User: The target is a DUF3168 domain-containing protein from Hyphomicrobiales.

Target sequence: MSSDPSLALQAAFLHAIVDGAPAVAGRVYDTPPASAVFPYVTIGEIQVNADLADCYGGSESFVDVHVWSRAVGFPEAKRIADGIRDALHDVELTLEDHSLGLLHFRDARTLRDPDGVTNHIAMTFRALTQPA

Starting nanobody, numbered sequentially along the chain: QVQLVESGGGLVQAEGSLRLSCLVSGDIFSSASLGWYRQAPGKQREFVARITSFGSIRYADSVRGRFTISKDNSKKTLYLQMGSLQPEDTAVYYCRLSYERVYWGQGTQVTVSS

Here is the predicted structure of the unmutated complex.
Amino acid sequence: MSSDPSLALQAAFLHAIVDGAPAVAGRVYDTPPASAVFPYVTIGEIQVNADLADCYGGSESFVDVHVWSRAVGFPEAKRIADGIRDALHDVELTLEDHSLGLLHFRDARTLRDPDGVTNHIAMTFRALTQPA
Amino acid sequence: QVQLVESGGGLVQAEGSLRLSCLVSGDIFSSASLGWYRQAPGKQREFVARITSFGSIRYADSVRGRFTISKDNSKKTLYLQMGSLQPEDTAVYYCRLSYERVYWGQGTQVTVSS
């Protein structure tokens, strides 16, 4: 409950992504609406390793971020992803009830959805946090 | 063992320039995110500039256009070229390296006199 950083991370990511990806015009969702306008971003699963060593007193979290685009080809999605990476990687975000020790971009995969028209970049970030 | 050693600080008059250097020991320099922070007396440490391993650069608004961050992977050295210095830039400047962990240098004093 209070030691789980997931809600704080999601809120901080939402704010940072809105600033770092102006092309999505604030369309950053947990669960997108059925009629979501492209491009948009979703903050996906947050995996929290609750057993991060006691000597740190905190958590290691992996946060998924997804870019969705229907422009021709991948350039729009890639520009949005670059902006997200720049807004988050090694940036000191303010977290409610937690301190952020480290935030790093880990990887991205470029995908085409089965519908053949939706471009998707799946990104993963690693965060180390402690209760504040 | 990663150690960060800053140098290049000193006393300079307003509108002057200084170049800070941070020599990093260890093999992770080229893979790490590197940056400069500063702390004025009685204030919290604040972000100044950062350069990532993939070349992305960010500056605090207060220094944009006056400071330039750069690095030399072969010399394992991070630089901060500071121009148009003002008294409010007076602070201890710290080198920061972020990889699997965060490492800090001990800092170098920059004093800007009017």

Model: All structures and binding effects here are computed, not measured.

User: Say we mutate the binder from S to N at position 56 and R to G at position 58. Gain, loss, or no real change in binding?

Model: A large predicted loss. In the parent sequence, both CDR2 residues hydrogen-bond to target D86, and R58 rests against target V91. The variant has no reliable pose, but glycine leaves no side chain for either of R58's contacts.

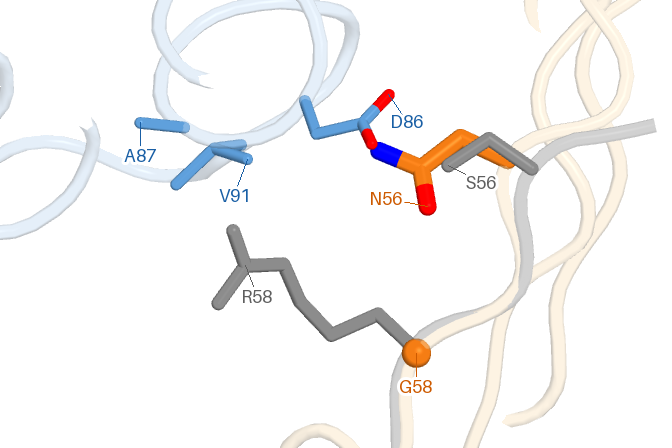
S to N at position 56 and R to G at position 58, overlaid on the parent pose, with old side chains gray, new ones orange, and target D86, A87 and V91 blue. Dashes in these pictures mark polar contacts in a single prediction; the text goes by what most predictions agree on, which may be fewer bonds.

User: With T to N at position 52, S to A at 98 and Y to F at 99, would the binder hold on more firmly?

Model: No, far less firmly, by prediction. Binder T52 ordinarily touches target H89, S98 hydrogen-bonds to target D90 and H104, and Y99's backbone bonds to that same histidine. No dependable pose emerges, though losing the serine hydroxyl may contribute.

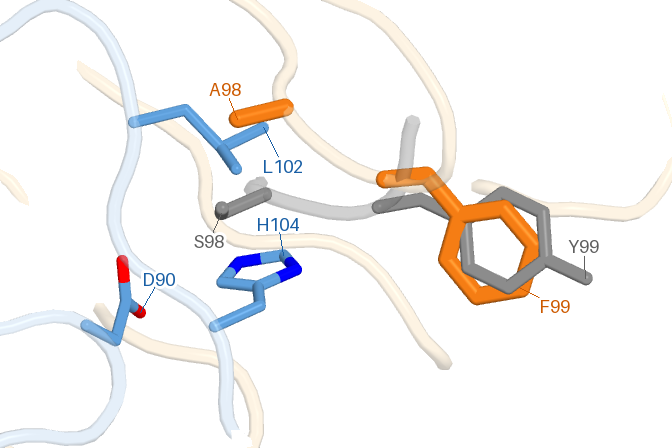
S to A at position 98 and Y to F at 99, near target D90, L102 and H104.

User: Is combining T to R at position 52, F to V at 54 and Y to K at 99 deleterious?

Model: Yes, it is predicted to be strongly deleterious. Binder T52 and F54 lie against target H89, with F54 also meeting target R85. A long arginine and small valine may fit poorly there, but the variant's contacts are uncertain.

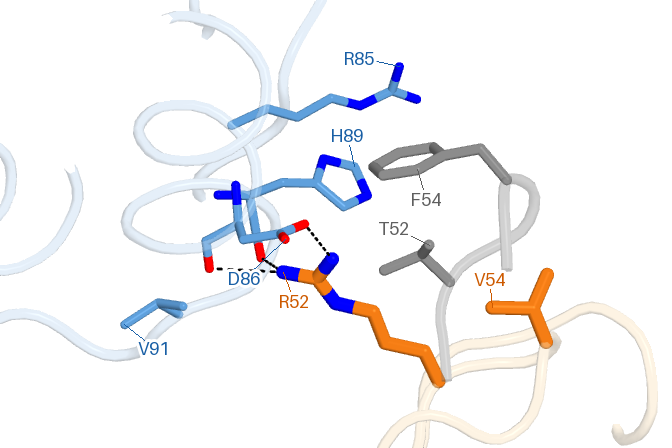
T to R at position 52 and F to V at 54, near target R85 and H89.

User: Say we introduce S to D at position 30, T to N at 52 and Y to N at 99. Gain, loss, or neither?

Model: A large computed loss. Binder S30 has no steady contact, whereas T52 touches target H89 and Y99's backbone bonds to target H104. Without a trustworthy new pose, the cause stays open.

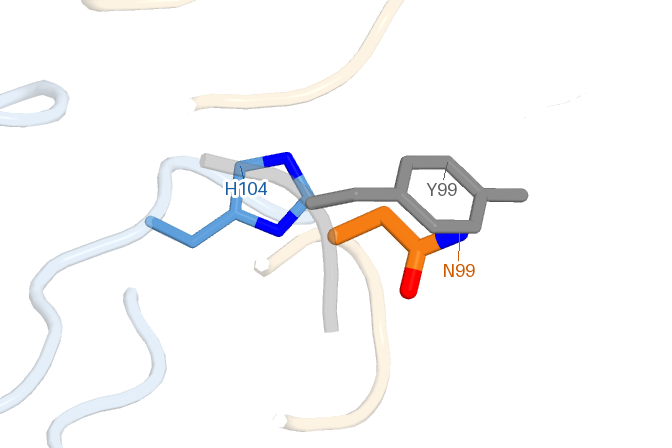
Y to N at position 99, beside target H104.

User: Would S to Y at position 33, F to Y at 54 and S to N at 98 give a firmer hold?

Model: No, a much weaker one is expected. Binder S33 and S98 both hydrogen-bond to target D90, while F54 covers target R85 and H89. Larger residues may crowd the aspartate, although the variant cannot be placed reliably.

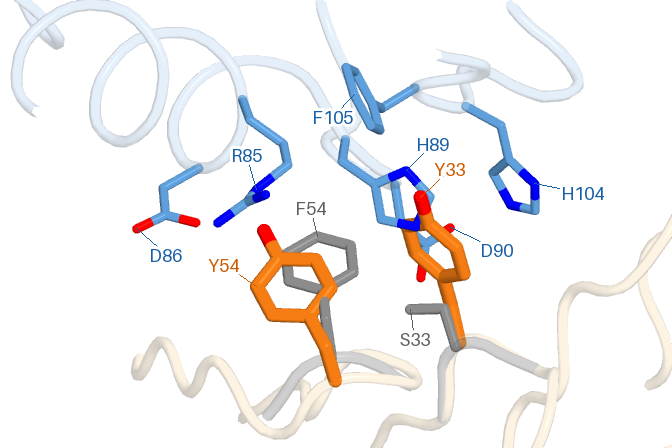
F to Y at position 54 and S to Y at 33, overlaid on the parent pose near target R85, H89 and D90.

User: Is S to Y at position 33 with R to S at 96 deleterious?

Model: Yes, severely so in the prediction. Target D90 normally takes a hydrogen bond from binder S33 and a salt bridge from binder R96. The new pose is unresolved, but serine cannot supply that positive charge.

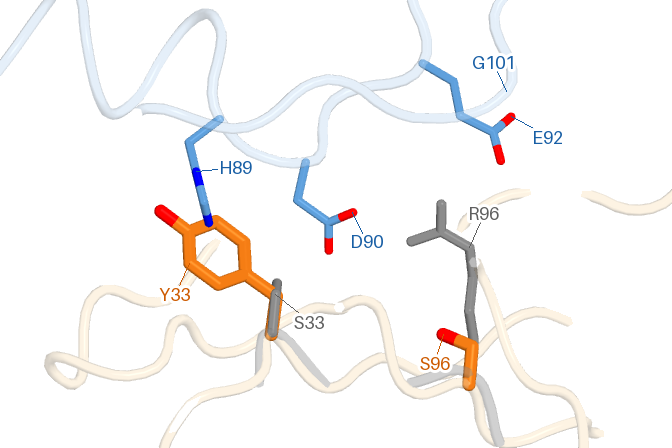
S to Y at position 33 and R to S at 96, overlaid on the parent pose near target H89 and D90.

User: Suppose we make S to E at position 53 and F to W at 54. Gain, loss, or no real change?

Model: A predicted gain, and this becomes the parent sequence. Binder S53 has no steady contact, but E53 touches and hydrogen-bonds to target H89. W54 keeps the packing against target R85 and H89 and adds a hydrogen bond to target D86. Binder E100 also gains a backbone hydrogen bond to target R126. Either mutation could be responsible.

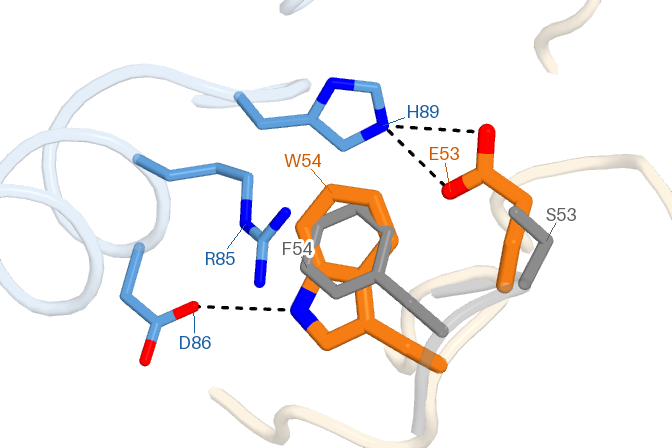
S to E at position 53 and F to W at 54, with target R85, D86 and H89.

User: With R to G at position 50 and E to F at 53, would the binder grip more firmly?

Model: No, the modelled grip is far weaker. Binder R50 bonds to target H89's backbone and leans on target D90, while E53 also bonds to that histidine. Neither replacement side chain can hydrogen-bond, which may matter, though no clear pose emerges.

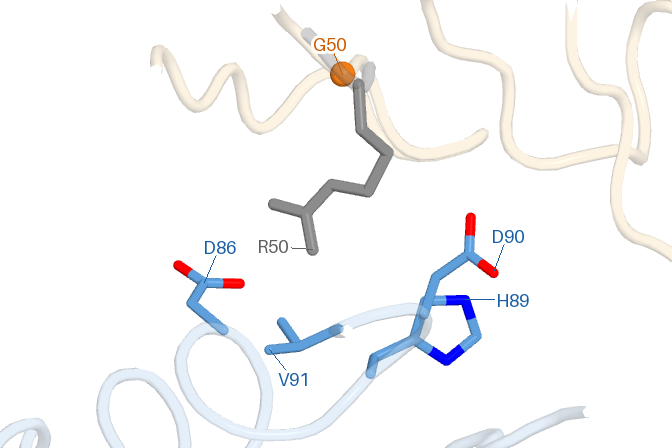
R to G at position 50, near target H89 and D90.

User: Is S to V at position 56 with R to H at 58 deleterious?

Model: No, it is predicted to be about neutral, so the parent sequence stays. Binder V56 packs against target D86, which S56 only grazes, while H58 gives up arginine's bond to that residue and its contact with target V91. Binder R50 loses its bond to target H89 but picks up V91, and W54 reaches target F105. These shifts plausibly cancel.

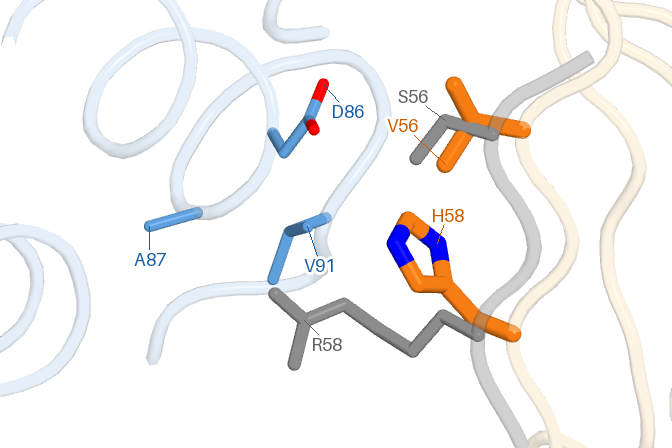
S to V at position 56 and R to H at 58, with target D86, A87 and V91.

User: Say we engineer S to Q at position 33, S to L at 56 and R to A at 96. Gain, loss, or neither?

Model: A large predicted loss. Binder S56 only brushes target D86, but S33 and R96 both engage target D90. Disturbing that pair is a plausible cause, with no reliable pose to confirm it.

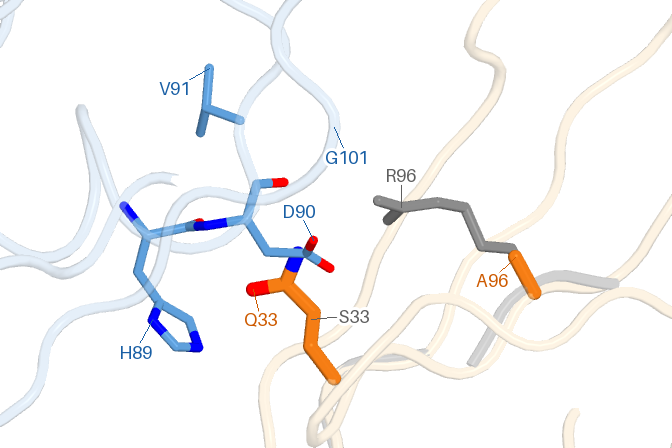
S to Q at position 33 and R to A at 96, overlaid on the parent pose near target H89 and D90.

User: Would R to Y at position 50, W to N at 54 and S to E at 98 tighten the hold?

Model: No, it is expected to loosen greatly. The variant's placement is uncertain, but it removes the ring lying on target R85 and H89 and changes two partners of target D90, binder R50 and S98. Glutamate may also repel that aspartate.

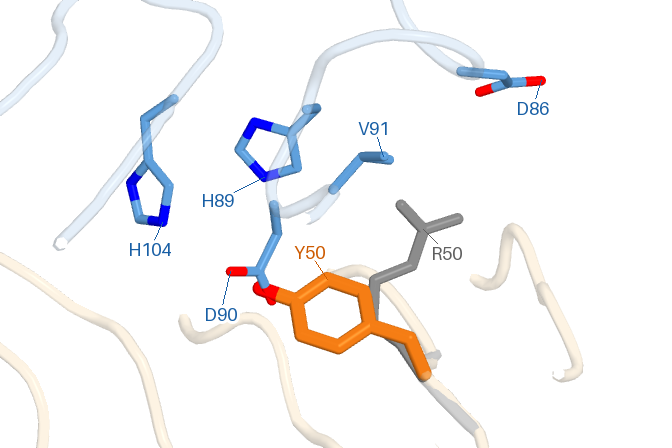
R to Y at position 50, overlaid on the parent pose near target H89, D90 and V91.

User: Is combining W to F at position 54, S to T at 56 and Y to V at 99 deleterious?

Model: No, it is predicted to be advantageous, and becomes the parent sequence. Binder F54 loses tryptophan's bond to target D86 but touches target F105 alongside R85 and H89. T56 now packs against and bonds to that aspartate, and V99 keeps the backbone bond to target H104. Binder R50 trades its bond to target H89 for a salt bridge with D90, while binder V102 leaves target L102.

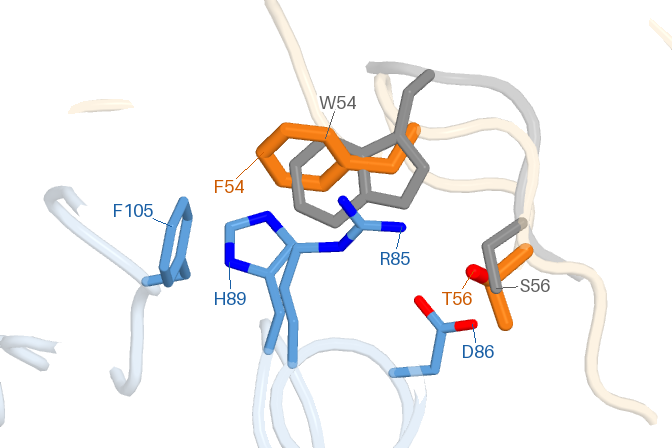
W to F at position 54 and S to T at 56, with target R85, D86, H89 and F105.

User: Suppose we make T to V at position 52, R to Y at 58 and V to Y at 99. Gain, loss, or no real change?

Model: A large computed loss. Binder V52 still touches target H89, and Y99 keeps the backbone bond. Y58 swaps packing against target V91 for a hydrogen bond to target D86, while binder T56 loses both its contacts there, a possibly costly exchange.

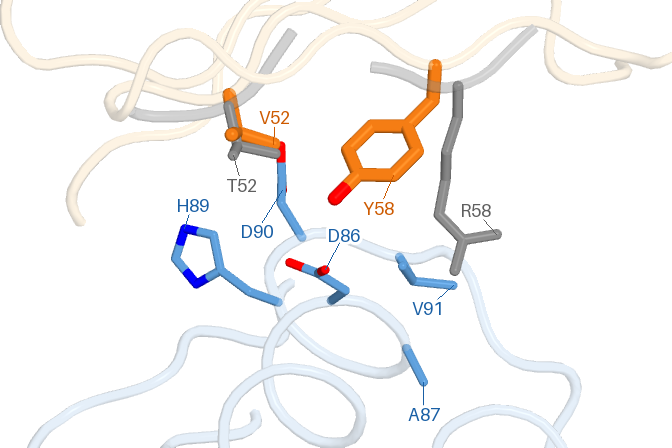
R to Y at position 58 and T to V at 52, near target D86, H89 and V91.

User: With R to V at position 58 and S to G at 98, would the binder hold more firmly?

Model: No, far less firmly, as modelled. Binder V58 loses contact with target V91, and G98 lacks the hydroxyl that bonds to target D90 and H104. Binder R50's salt bridge also disappears, so weaker support around the aspartate may contribute.

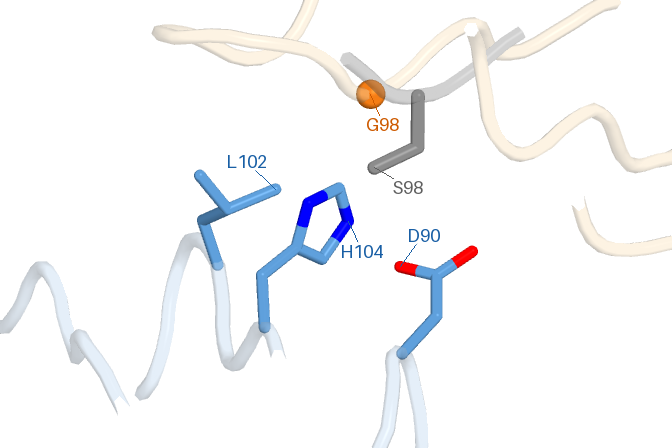
S to G at position 98, with target D90, L102 and H104.

User: Is R to H at position 50 with T to N at 56 deleterious?

Model: No, it improves predicted binding and becomes the parent sequence. Binder H50 still touches target D90 and bonds to its backbone, but without the salt bridge. N56 rests against target D86 without threonine's hydrogen bond. These contacts do not explain the gain.

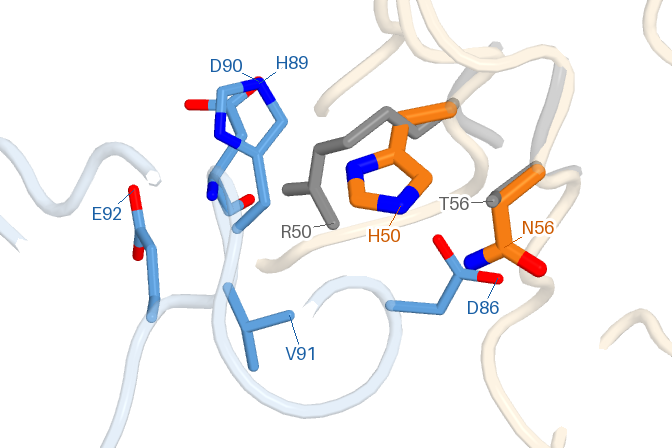
R to H at position 50 and T to N at 56, near target D86 and D90.

User: Say we introduce T to V at position 52 and V to Q at 99. Gain, loss, or neither?

Model: A large predicted loss. Both positions keep their contacts, with target H89 and H104 respectively. Elsewhere, binder Y37 loses its hydrogen bond to target E92, and binder H50 and N56 rearrange their contacts, so the harm may be indirect.

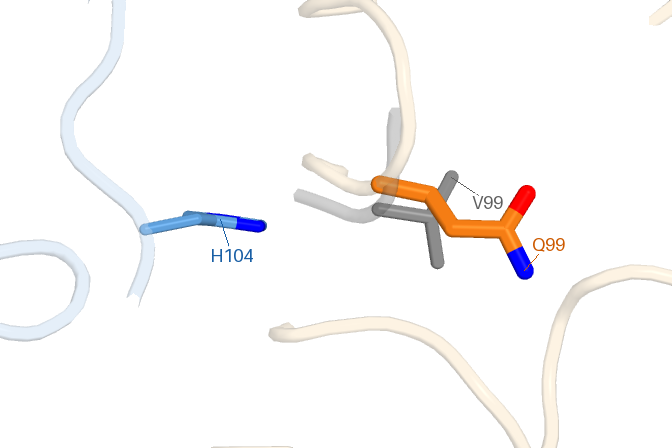
V to Q at position 99, beside target H104.

User: Would R to K at position 58 and V to F at 99 give a firmer hold?

Model: No, a weaker one is predicted. Binder K58 still meets target V91, and F99 retains the backbone bond to target H104, leaving the decline unexplained.

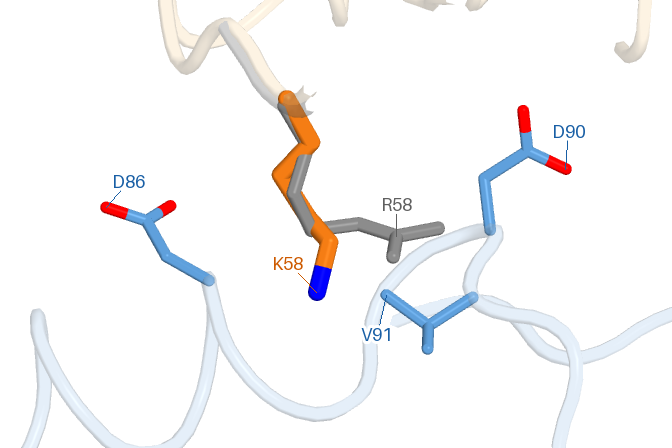
R to K at position 58, with target D86, D90 and V91.

User: Which design is best overall, and what does this target want?

Model: The best carries R to H at position 50, S to E at 53, S to N at 56 and Y to V at 99, with F54 restored. Its predicted binding is far better than the starting design's.

Final sequence: QVQLVESGGGLVQAEGSLRLSCLVSGDIFSSASLGWYRQAPGKQREFVAHITEFGNIRYADSVRGRFTISKDNSKKTLYLQMGSLQPEDTAVYYCRLSVERVYWGQGTQVTVSS

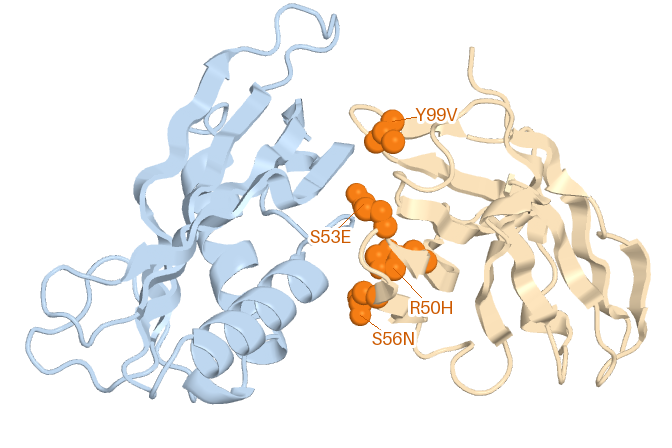
The final complex, with the target pale blue, the binder pale orange and side chains differing from the start as orange spheres.

The predictions favor surrounding target D90 with small hydroxyl side chains at binder positions 33 and 98, a positive R96, and H50. For target H89, they favor binder T52, a hydrogen-bonding E53 and an aromatic ring at 54. Binder N56 and R58 cover target D86 and V91, and framework Y37 bonds to target E92. Binder position 99 holds target H104 through its backbone, with valine in the best design.

They disfavor variants that enlarge binder S33, replace T52 or S98, remove R96's charge or the ring at 54, or shrink R58 to glycine or valine. Every variant combines mutations, so each single-position preference remains an inference.